# Fitting an antibody to a charged surface on a RinA family activator

This site poses a problem of mixed chemistry: acidic and basic side chains lie close together beside exposed hydrophobic groups, so a charge that attracts one neighbour can repel the next. The target is a RinA family phage transcriptional activator from Eubacteriales, and the binder is an antibody Fv. All structures and binding changes here are computed predictions, with no measurement to confirm them.

Target sequence: MSKPRYDWWSYVKGMIRRYPELRRRYGALREGRLTADYSGMPRGGGDGRAVEGLAIRELPSTSQREYEAVRRAVETTEHYRNGQERLKVIELVLWKKTHNLQGAALQIPCHVDTAKVWHGDFIRLVASYYGLMDE

Starting Fv: VH: EVQLVQSGAEVKKPGESLKISCKGSGYTFTDYEIGWVRQMPGKGLEWMGDINPVFSRTYYSEKFKVQVTISADKSISTAYLQWSSLKASDTAMYYCARWSHTSSDTIDYWGQGTLVTVSS VL: DIVMTQTPLSLSVTPGQPASISCRSSQSLQIPGAPIRLHWYLQKPGQSPQLLIYEADTRAEGVPDRFSGSGSGTDFTLKISRVEAEDVGVYYCMQSFTLPSTFGQGTKVEIK

Computed backbone of the complex, before any changes:
Amino acid sequence: MSKPRYDWWSYVKGMIRRYPELRRRYGALREGRLTADYSGMPRGGGDGRAVEGLAIRELPSTSQREYEAVRRAVETTEHYRNGQERLKVIELVLWKKTHNLQGAALQIPCHVDTAKVWHGDFIRLVASYYGLMDE
Amino acid sequence: EVQLVQSGAEVKKPGESLKISCKGSGYTFTDYEIGWVRQMPGKGLEWMGDINPVFSRTYYSEKFKVQVTISADKSISTAYLQWSSLKASDTAMYYCARWSHTSSDTIDYWGQGTLVTVSS
Amino acid sequence: DIVMTQTPLSLSVTPGQPASISCRSSQSLQIPGAPIRLHWYLQKPGQSPQLLIYEADTRAEGVPDRFSGSGSGTDFTLKISRVEAEDVGVYYCMQSFTLPSTFGQGTKVEIK
């Protein structure tokens, strides 16, 4: 199977690498912890709102979009065959960065070609949810 | 030549236990997951669950999760499907199947099937 | 669970004529840039299923070129350009996109 080159590949990998930090920042909103009244924010536009708290954006929409793209990719991957193993490859290679793909394959264990496939699948899935791929 | 050879047909009564087998040959058994598929008489195919034989890690369909146990003995390249207490509704053909480790997660080889008949 | 719906459920074909079987999934089986996780199996009378087409359109080893697969997203088709007597049996589509893996109901192909 050919490995097409995408100009967003490195950008999406960077997004995935930041996910643990993004998850800590935005994960409370997903758990339904609405402590600030911004869900009822009347104006929404460009006013000089106060500095955000723990659950508040670092970059207004971009970082939240990145978090959501990776979160959706994780949720989708959990439902695939070998979902936990697929996510373990991502953890070892991209989140913790303690292994390359060959080393991750040994840890699962799985065939290295399988680990390469799972790695690429996840990157493309994040890209798709972020809006970088045509259907 | 890849082969999955299953144990022979079984005739049982409700309440009895049963363990059927699937022996893989012609490939490295531990490189592939083995699944079990049920086909009730005159019906279609239903995925029951899989096993990764290296860790004996199993996945079950919710429908079958409490009804059967899937296991493997990698030293003899054999996977098993087991019931502790058979019901008449377990009457079916049972296939073992090998999952490819390609990107598409394809079943590439099937066993010949084991007919299990459960009647009083 | 992803529901796989095959049509027709039964098909009677004159030898040498084409046949077409549809498989529709309840959600997309496709990620852009990745192989499509939709596969076709043939179960001949009295036999176990065998892989026919994988990744929607790729013939398995040894499968005659009169069999072809196509489709994307949620709609997939298996075609037999000229049905032969040895093609009788039940055809199943299967998705491996998400657990649990699921099969269509099957399409029984018979010769008139």
């Amino acid at each position: 199977m050919s490995k097409p080159r995408y100009d967003w590949w490195s950008y999406v990998k960077g997004m995935i690498r930041r996910y643990p930090e993004l998850r800590r920042r935005y994960g409370a909103l997903r758990e339904g912890r609405l402590t600030a009244d911004y869900s009822g924010m009347p104006r929404g536009g460009g006013d000089g709102r106060a500095v955000e708290g723990l659950a508040i954006r670092e970059l207004p929409s971009t970082s939240q979009r990145e978090y959501e793209a990776v979160r959706r990719a994780v949720e989708t991957t959990e439902h695939y065959r070998n979902g936990q193993e697929r996510l373990k490859v991502i953890e070892l290679v991209l989140w913790k960065k303690t292994h390359n793909l060959q080393g991750a394959a040994l840890q699962i264990p799985c065939h290295v070609d399988t680990a390469k496939v799972w790695h690429g699948d996840f990157i493309r899935l994040v890209a798709s949810y972020y809006g970088l791929m045509d259907e | 030549e890849v082969q999955l050879v299953q144990s022979g047909a079984e005739v049982k009564k409700p309440g009895e236990s049963l363990k059927i087998s699937c022996k893989g040959s012609g490939y490295t058994f531990t490189d592939y997951e083995i699944g079990w598929v049920r086909q009730m008489p005159g019906k279609g195919l239903e995925w029951m669950g899989d096993i990764n034989p290296v860790f004996s890690r199993t996945y079950y369909s919710e429908k079958f999760k409490v009804q059967v146990t899937i296991s493997a003995d990698k030293s003899i390249s054999t996977a098993y499907l087991q019931w502790s207490s058979l019901k008449a509704s377990d009457t079916a053909m049972y296939y073992c199947a090998r999952w490819s480790h390609t990107s598409s997660d394809t079943i590439d080889y099937w066993g010949q099937g084991t007919l299990v008949t459960v009647s009083s | 669970d992803i529901v796989m719906t095959q049509t027709p459920l039964s098909l009677s074909v004159t030898p040498g004529q084409p046949a077409s079987i549809s498989c529709r999934s309840s959600q997309s089986l496709q990620i852009p840039g990745a192989p499509i996780r939709l596969h076709w199996y043939l179960q001949k009378p009295g036999q176990s299923p065998q892989l026919l087409i994988y990744e929607a359109d790729t013939r398995a080893e040894g499968v005659p070129d009169r069999f072809s697969g196509s489709g994307s997203g949620t709609d997939f088709t298996l075609k037999i350009s000229r049905v032969e007597a040895e093609d009788v049996g039940v055809y199943y589509c299967m998705q491996s996109f998400t657990l649990p893996s699921t099969f269509g109901q099957g399409t029984k192909v018979e010769i008139k």

Numbering is sequential along each chain and follows no antibody scheme. At the start, target R81 forms salt bridges with heavy-chain E33 and D50 and lies against heavy-chain W99. Target E85 pairs with heavy-chain R57, while the light chain covers target Y80 and L125. This design is the current lead until a mutant outranks it.

## Light-chain R37I/F97Y

Light-chain R37I/F97Y is predicted to diminish binding and is not kept. In CDR-L1, R37 forms a salt bridge with target D121, although it also sits near the positive target R86. In CDR-L3, F97 rests against target Y80. The edits remove a charge and add a hydroxyl, but the mutant cannot be placed reliably, and neither edit can be singled out.

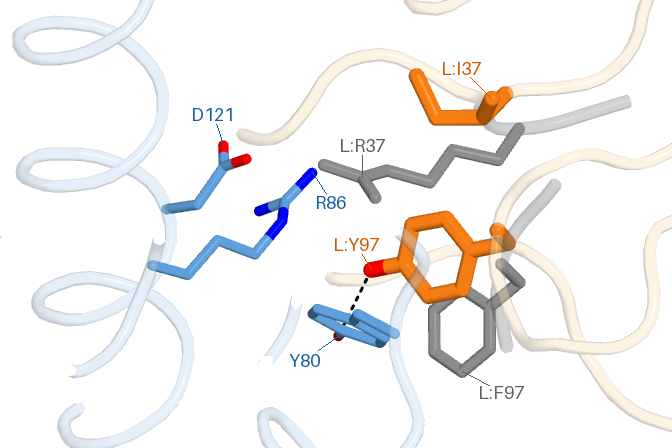
Light-chain R37I/F97Y with target Y80, R86 and D121, showing old side chains in gray, new ones in orange and target residues in blue. The close-ups each come from a single predicted structure, whose polar contacts are dashed; the description keeps to bonds found in a majority of the models.

## Heavy-chain D50S

Heavy-chain D50S is predicted to diminish binding, so the start remains the current lead. This CDR-H2 aspartate pairs with target R81. Serine is shorter and neutral, which makes the lost salt bridge a likely cause, though the mutant's binding geometry is uncertain.

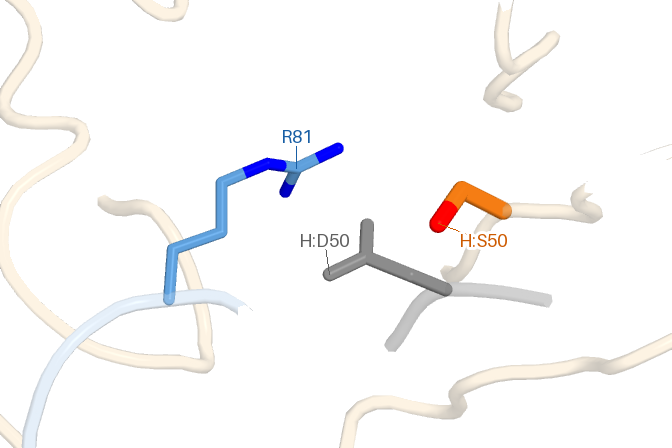
Heavy-chain D50S beside target R81.

## Heavy-chain E33N/F55W

Heavy-chain E33N/F55W is predicted to boost binding greatly and becomes the current lead. In CDR-H1, N33 gives up the salt bridge to target R81 but still touches it and hydrogen-bonds to target N82. The neutral amide plausibly relieves repulsion from target E85.

In CDR-H2, W55 lies against target E85 and I108, where phenylalanine meets I108 and P109. Heavy-chain N52, Y59 and H101 gain hydrogen bonds to target N82, while light-chain contacts with target H79 are lost. Either edit, or both, could supply the gain.

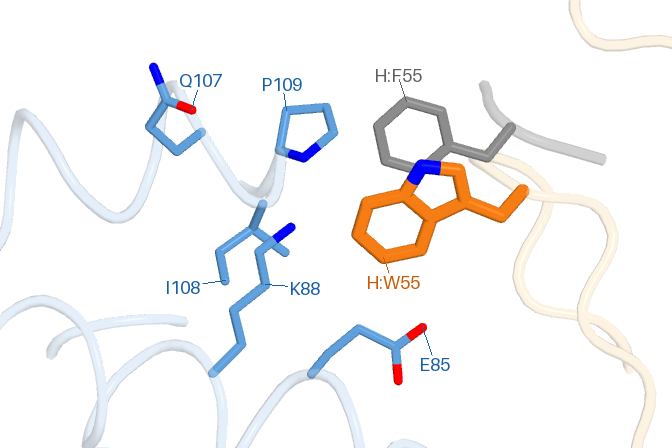
Heavy-chain F55W among target E85, K88, Q107, I108 and P109.

## Heavy-chain D50N/R57P

With heavy-chain D50N/R57P, predicted binding diminishes sharply, and the current lead stands. N50 only grazes target R81. P57, also in CDR-H2, still touches target Q84 and E85 but lacks arginine's hydrogen bond to the former and salt bridge to the latter. Heavy-chain N33 and N52 also lose their bonds to target N82. Simple contact seems a poor substitute for these charge pairs.

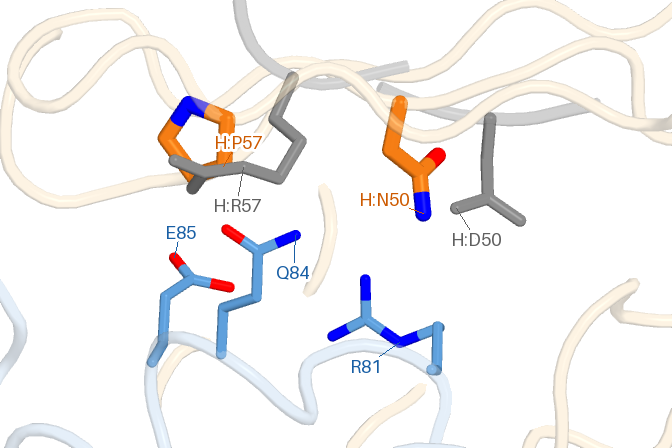
Heavy-chain D50N/R57P with target R81, Q84 and E85.

## Heavy-chain W99D

Heavy-chain W99D is predicted to diminish binding severely and is dropped. The CDR-H3 tryptophan offers target R81 a broad aromatic surface, a common partner for arginine. Aspartate offers opposite charge but little surface. No dependable pose emerges, so the ring's importance is an inference.

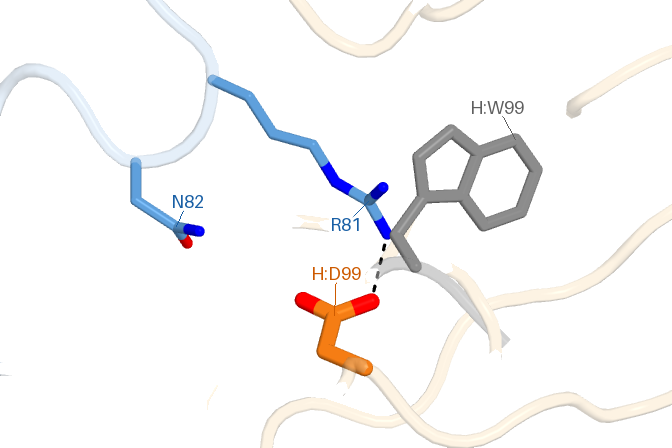
Heavy-chain W99D near target R81 and N82.

## Light-chain R37L

Light-chain R37L is predicted to diminish binding, leaving the current lead in place. Arginine touches target Y80 and pairs with target D121, whereas leucine finds no lasting partner. Those contacts apparently outweigh any repulsion from target R86.

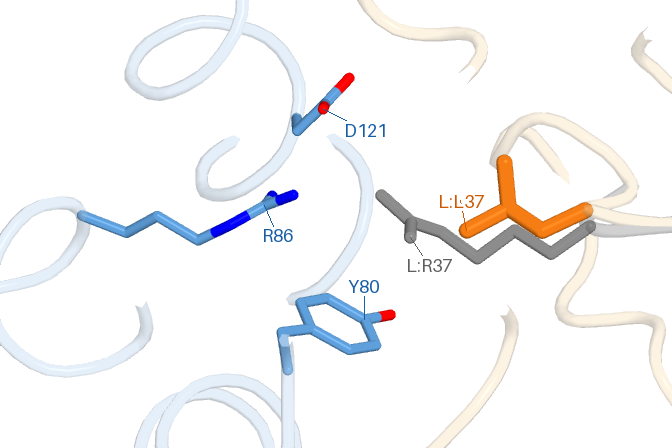
Light-chain R37L with target Y80, R86 and D121.

## Heavy-chain N33S/light-chain R37I

Combining heavy-chain N33S with light-chain R37I is predicted to diminish binding strongly, and neither is retained. Serine may be too short to reproduce asparagine's contacts with target R81 and N82, and isoleucine cannot form a salt bridge with target D121. The modelled complex is too uncertain to check either idea.

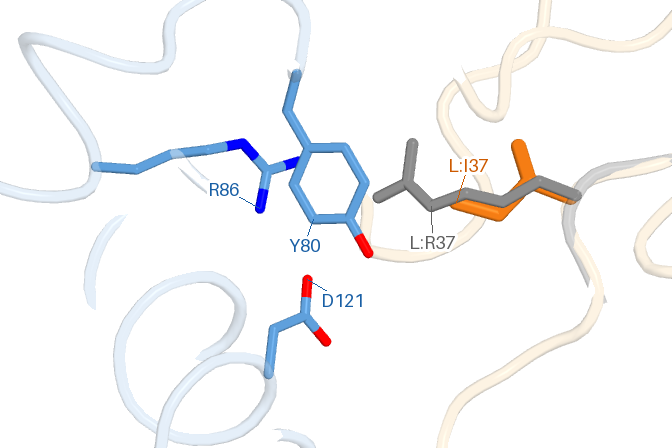
Light-chain R37I, with the mutant laid onto the earlier design's pose, near target Y80, R86 and D121.

## Heavy-chain D50T

Heavy-chain D50T is predicted to diminish binding greatly, so aspartate stays. Threonine cannot replace the salt bridge to target R81, and the mutant has no trustworthy placement. Serine, asparagine and threonine all appear here in lower-ranked mutants, which suggests that polarity without charge is insufficient.

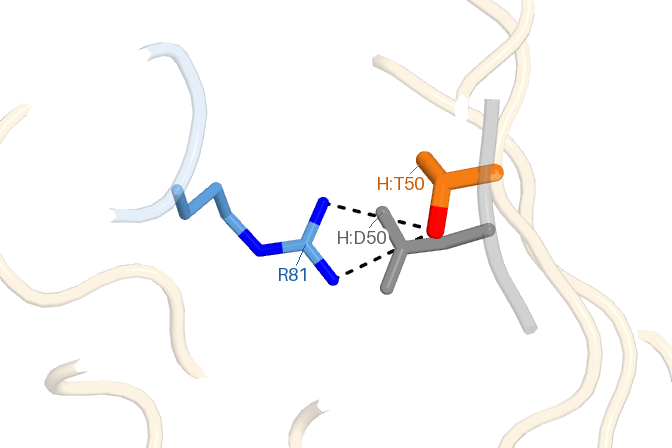
Heavy-chain D50T beside target R81.

## Light-chain S101W

Light-chain S101W is predicted to diminish binding steeply and is set aside. This small CDR-L3 serine hydrogen-bonds to target R81. Tryptophan removes the hydroxyl and may crowd the other residues around that arginine, although its actual position is unresolved.

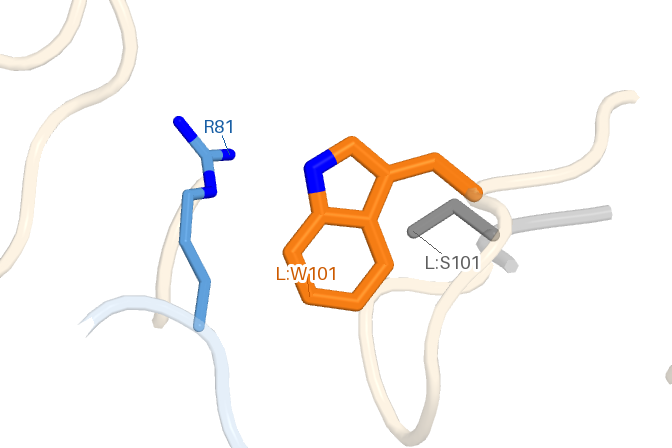
Light-chain S101W beside target R81.

## Light-chain A34L

Light-chain A34L is predicted to boost binding and joins the current lead. Alanine at this CDR-L1 position makes no consistent contact, but leucine reaches R124 and L125 on a target helix. It probably buries hydrophobic surface there, since arginine's stem is nonpolar too. Light-chain L99 also gains a backbone hydrogen bond with target H79 and contact with target Y80.

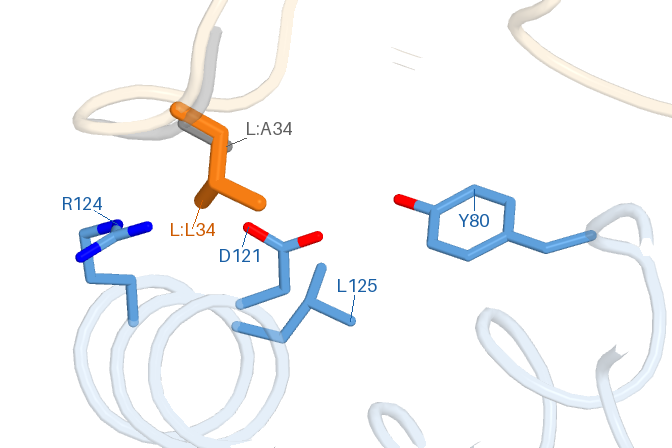
Light-chain A34L with target Y80, D121, R124 and L125.

## Heavy-chain N33E/light-chain L34G

Heavy-chain N33E with light-chain L34G is predicted to diminish binding by a wide margin and is discarded. Glutamate restores the salt bridge to target R81 but again puts negative charge near target E85. Glycine loses leucine's packing and merely brushes target D121 and R124. The pose shifts, and heavy-chain N52 loses its bond to target N82. Both repulsion and lost packing may contribute.

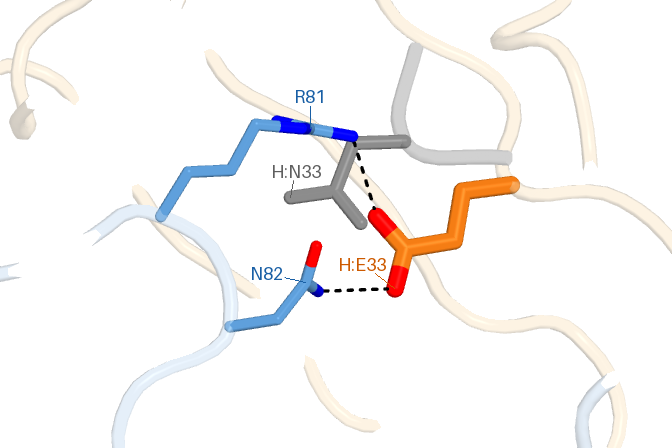
Heavy-chain N33E near target R81 and N82.

## Heavy-chain T102S/light-chain G33E

Predicted binding diminishes with heavy-chain T102S and light-chain G33E, so the current lead is unchanged. In CDR-H3, serine lacks threonine's methyl group and its contact with target V117. In CDR-L1, glutamate settles against target R124, which glycine only skims, but light-chain P32 loses its backbone hydrogen bond to target S128. The added contact may not repay these losses.

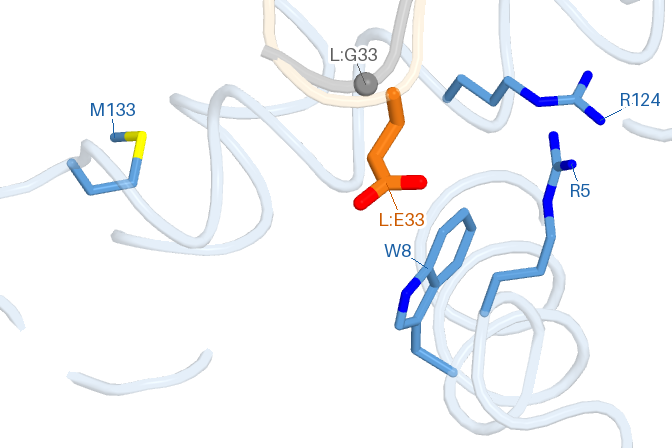
Light-chain G33E with target R5, W8, R124 and M133.

## Heavy-chain N52S/light-chain F97L

Heavy-chain N52S with light-chain F97L is predicted to diminish binding sharply and goes no further. In CDR-H2, asparagine hydrogen-bonds to target N82 and E85, while serine holds only E85. Leucine meets target Y80 more fully than phenylalanine does. However, heavy-chain Y59 loses its bond to the target N82 backbone, and light-chain P32 its bond to target S128. A thinner polar network is a plausible cause.

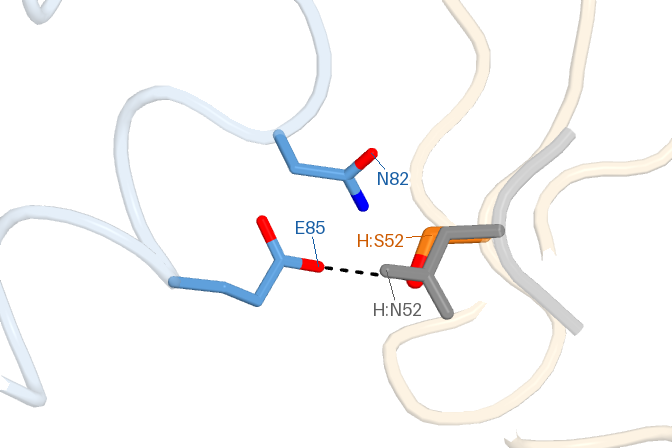
Heavy-chain N52S near target N82 and E85.

## Heavy-chain D105Q/light-chain G33V

Heavy-chain D105Q with light-chain G33V is predicted to diminish binding and is not carried forward. In CDR-H3, glutamine forfeits the salt bridge to target R86. Valine adds contact with target Y6 and R124, yet the bond from light-chain P32 to target S128 disappears again. Glycine may suit this loop's shape, though the same bond is also lost in a mutant that retains it.

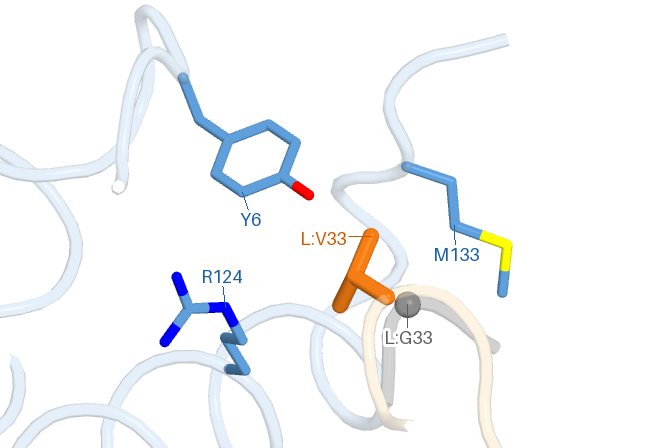
Light-chain G33V with target Y6, R124 and M133.

## Heavy-chain W55T/T106P

Heavy-chain W55T/T106P is predicted to boost binding, and both edits enter the current lead. T55 keeps contact with target E85 and I108, exchanging tryptophan's hydrogen bond to the I108 backbone for one to E85. A large ring therefore seems unnecessary here. Position 106 in CDR-H3 has no persistent target contact before or after. Proline might stiffen the loop, but the contacts cannot show that.

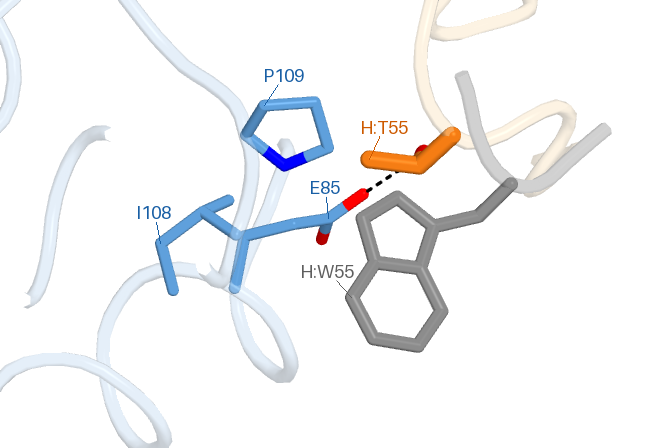
Heavy-chain W55T with target E85, I108 and P109.

## Heavy-chain Y59T/H101P

Heavy-chain Y59T/H101P is predicted to boost binding and becomes the current lead. In CDR-H2, threonine loses tyrosine's hydrogen bonds to target N82 and E85. In CDR-H3, proline loses histidine's bond to target N82 and only lightly meets target T114, V117 and W118. Meanwhile, heavy-chain D105 switches its salt bridge from target R86 to R81. The edited residues' contacts do not explain the gain, which might reflect a change in loop shape.

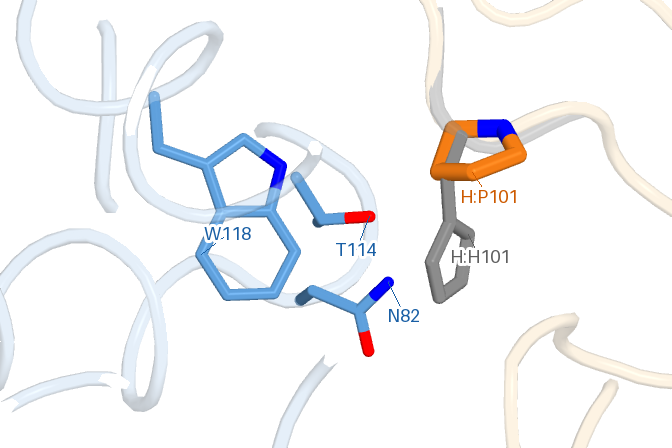
Heavy-chain H101P with target N82, T114 and W118.

## The resulting design

The best design overall carries heavy-chain E33N/F55T/Y59T/H101P/T106P and light-chain A34L. It is predicted to bind far better than the start, and its interface is modelled with confidence.

Final Fv: VH: EVQLVQSGAEVKKPGESLKISCKGSGYTFTDYNIGWVRQMPGKGLEWMGDINPVTSRTTYSEKFKVQVTISADKSISTAYLQWSSLKASDTAMYYCARWSPTSSDPIDYWGQGTLVTVSS VL: DIVMTQTPLSLSVTPGQPASISCRSSQSLQIPGLPIRLHWYLQKPGQSPQLLIYEADTRAEGVPDRFSGSGSGTDFTLKISRVEAEDVGVYYCMQSFTLPSTFGQGTKVEIK

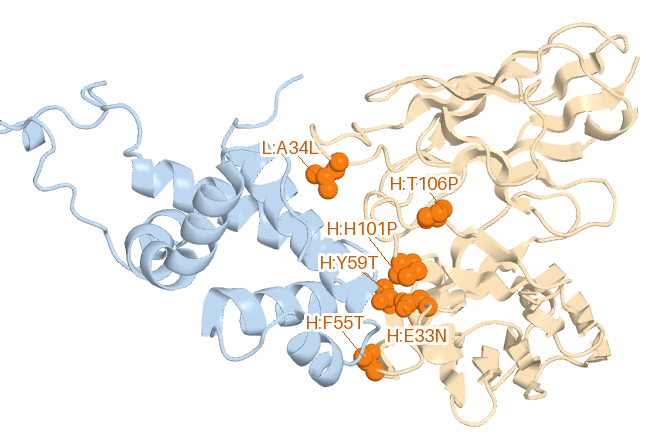
The whole final complex, with the target in pale blue, the binder in pale orange and side chains that differ from the start as orange spheres.

## What this target wants from a binder

The predictions favor surrounding target R81 with complementary chemistry: aspartate at heavy-chain 50, tryptophan at heavy-chain 99 and a small hydrogen-bonding serine at light-chain 101, with heavy-chain D105 adding charge. Next door, target N82 suits neutral amides at heavy-chain 33 and 52, while target E85 takes a salt bridge from heavy-chain R57 and a hydrogen bond from heavy-chain T55.

On the helix bearing target R124 and L125, they favor a hydrophobic side chain with leucine's reach at light-chain 34. They also prefer arginine to an aliphatic residue at light-chain 37, although in the final model it touches target Y80 without the earlier salt bridge to target D121. Prolines at heavy-chain 101 and 106 are accommodated, but neither is tested alone.

The predictions argue against neutralizing heavy-chain 50, replacing the ring at heavy-chain 99 with an acid, or putting a bulky residue at light-chain 101. More tentatively, because the evidence comes from paired edits, they discourage replacing light-chain G33 or placing an acid at heavy-chain 33, where attraction to target R81 comes with a like charge nearby at target E85.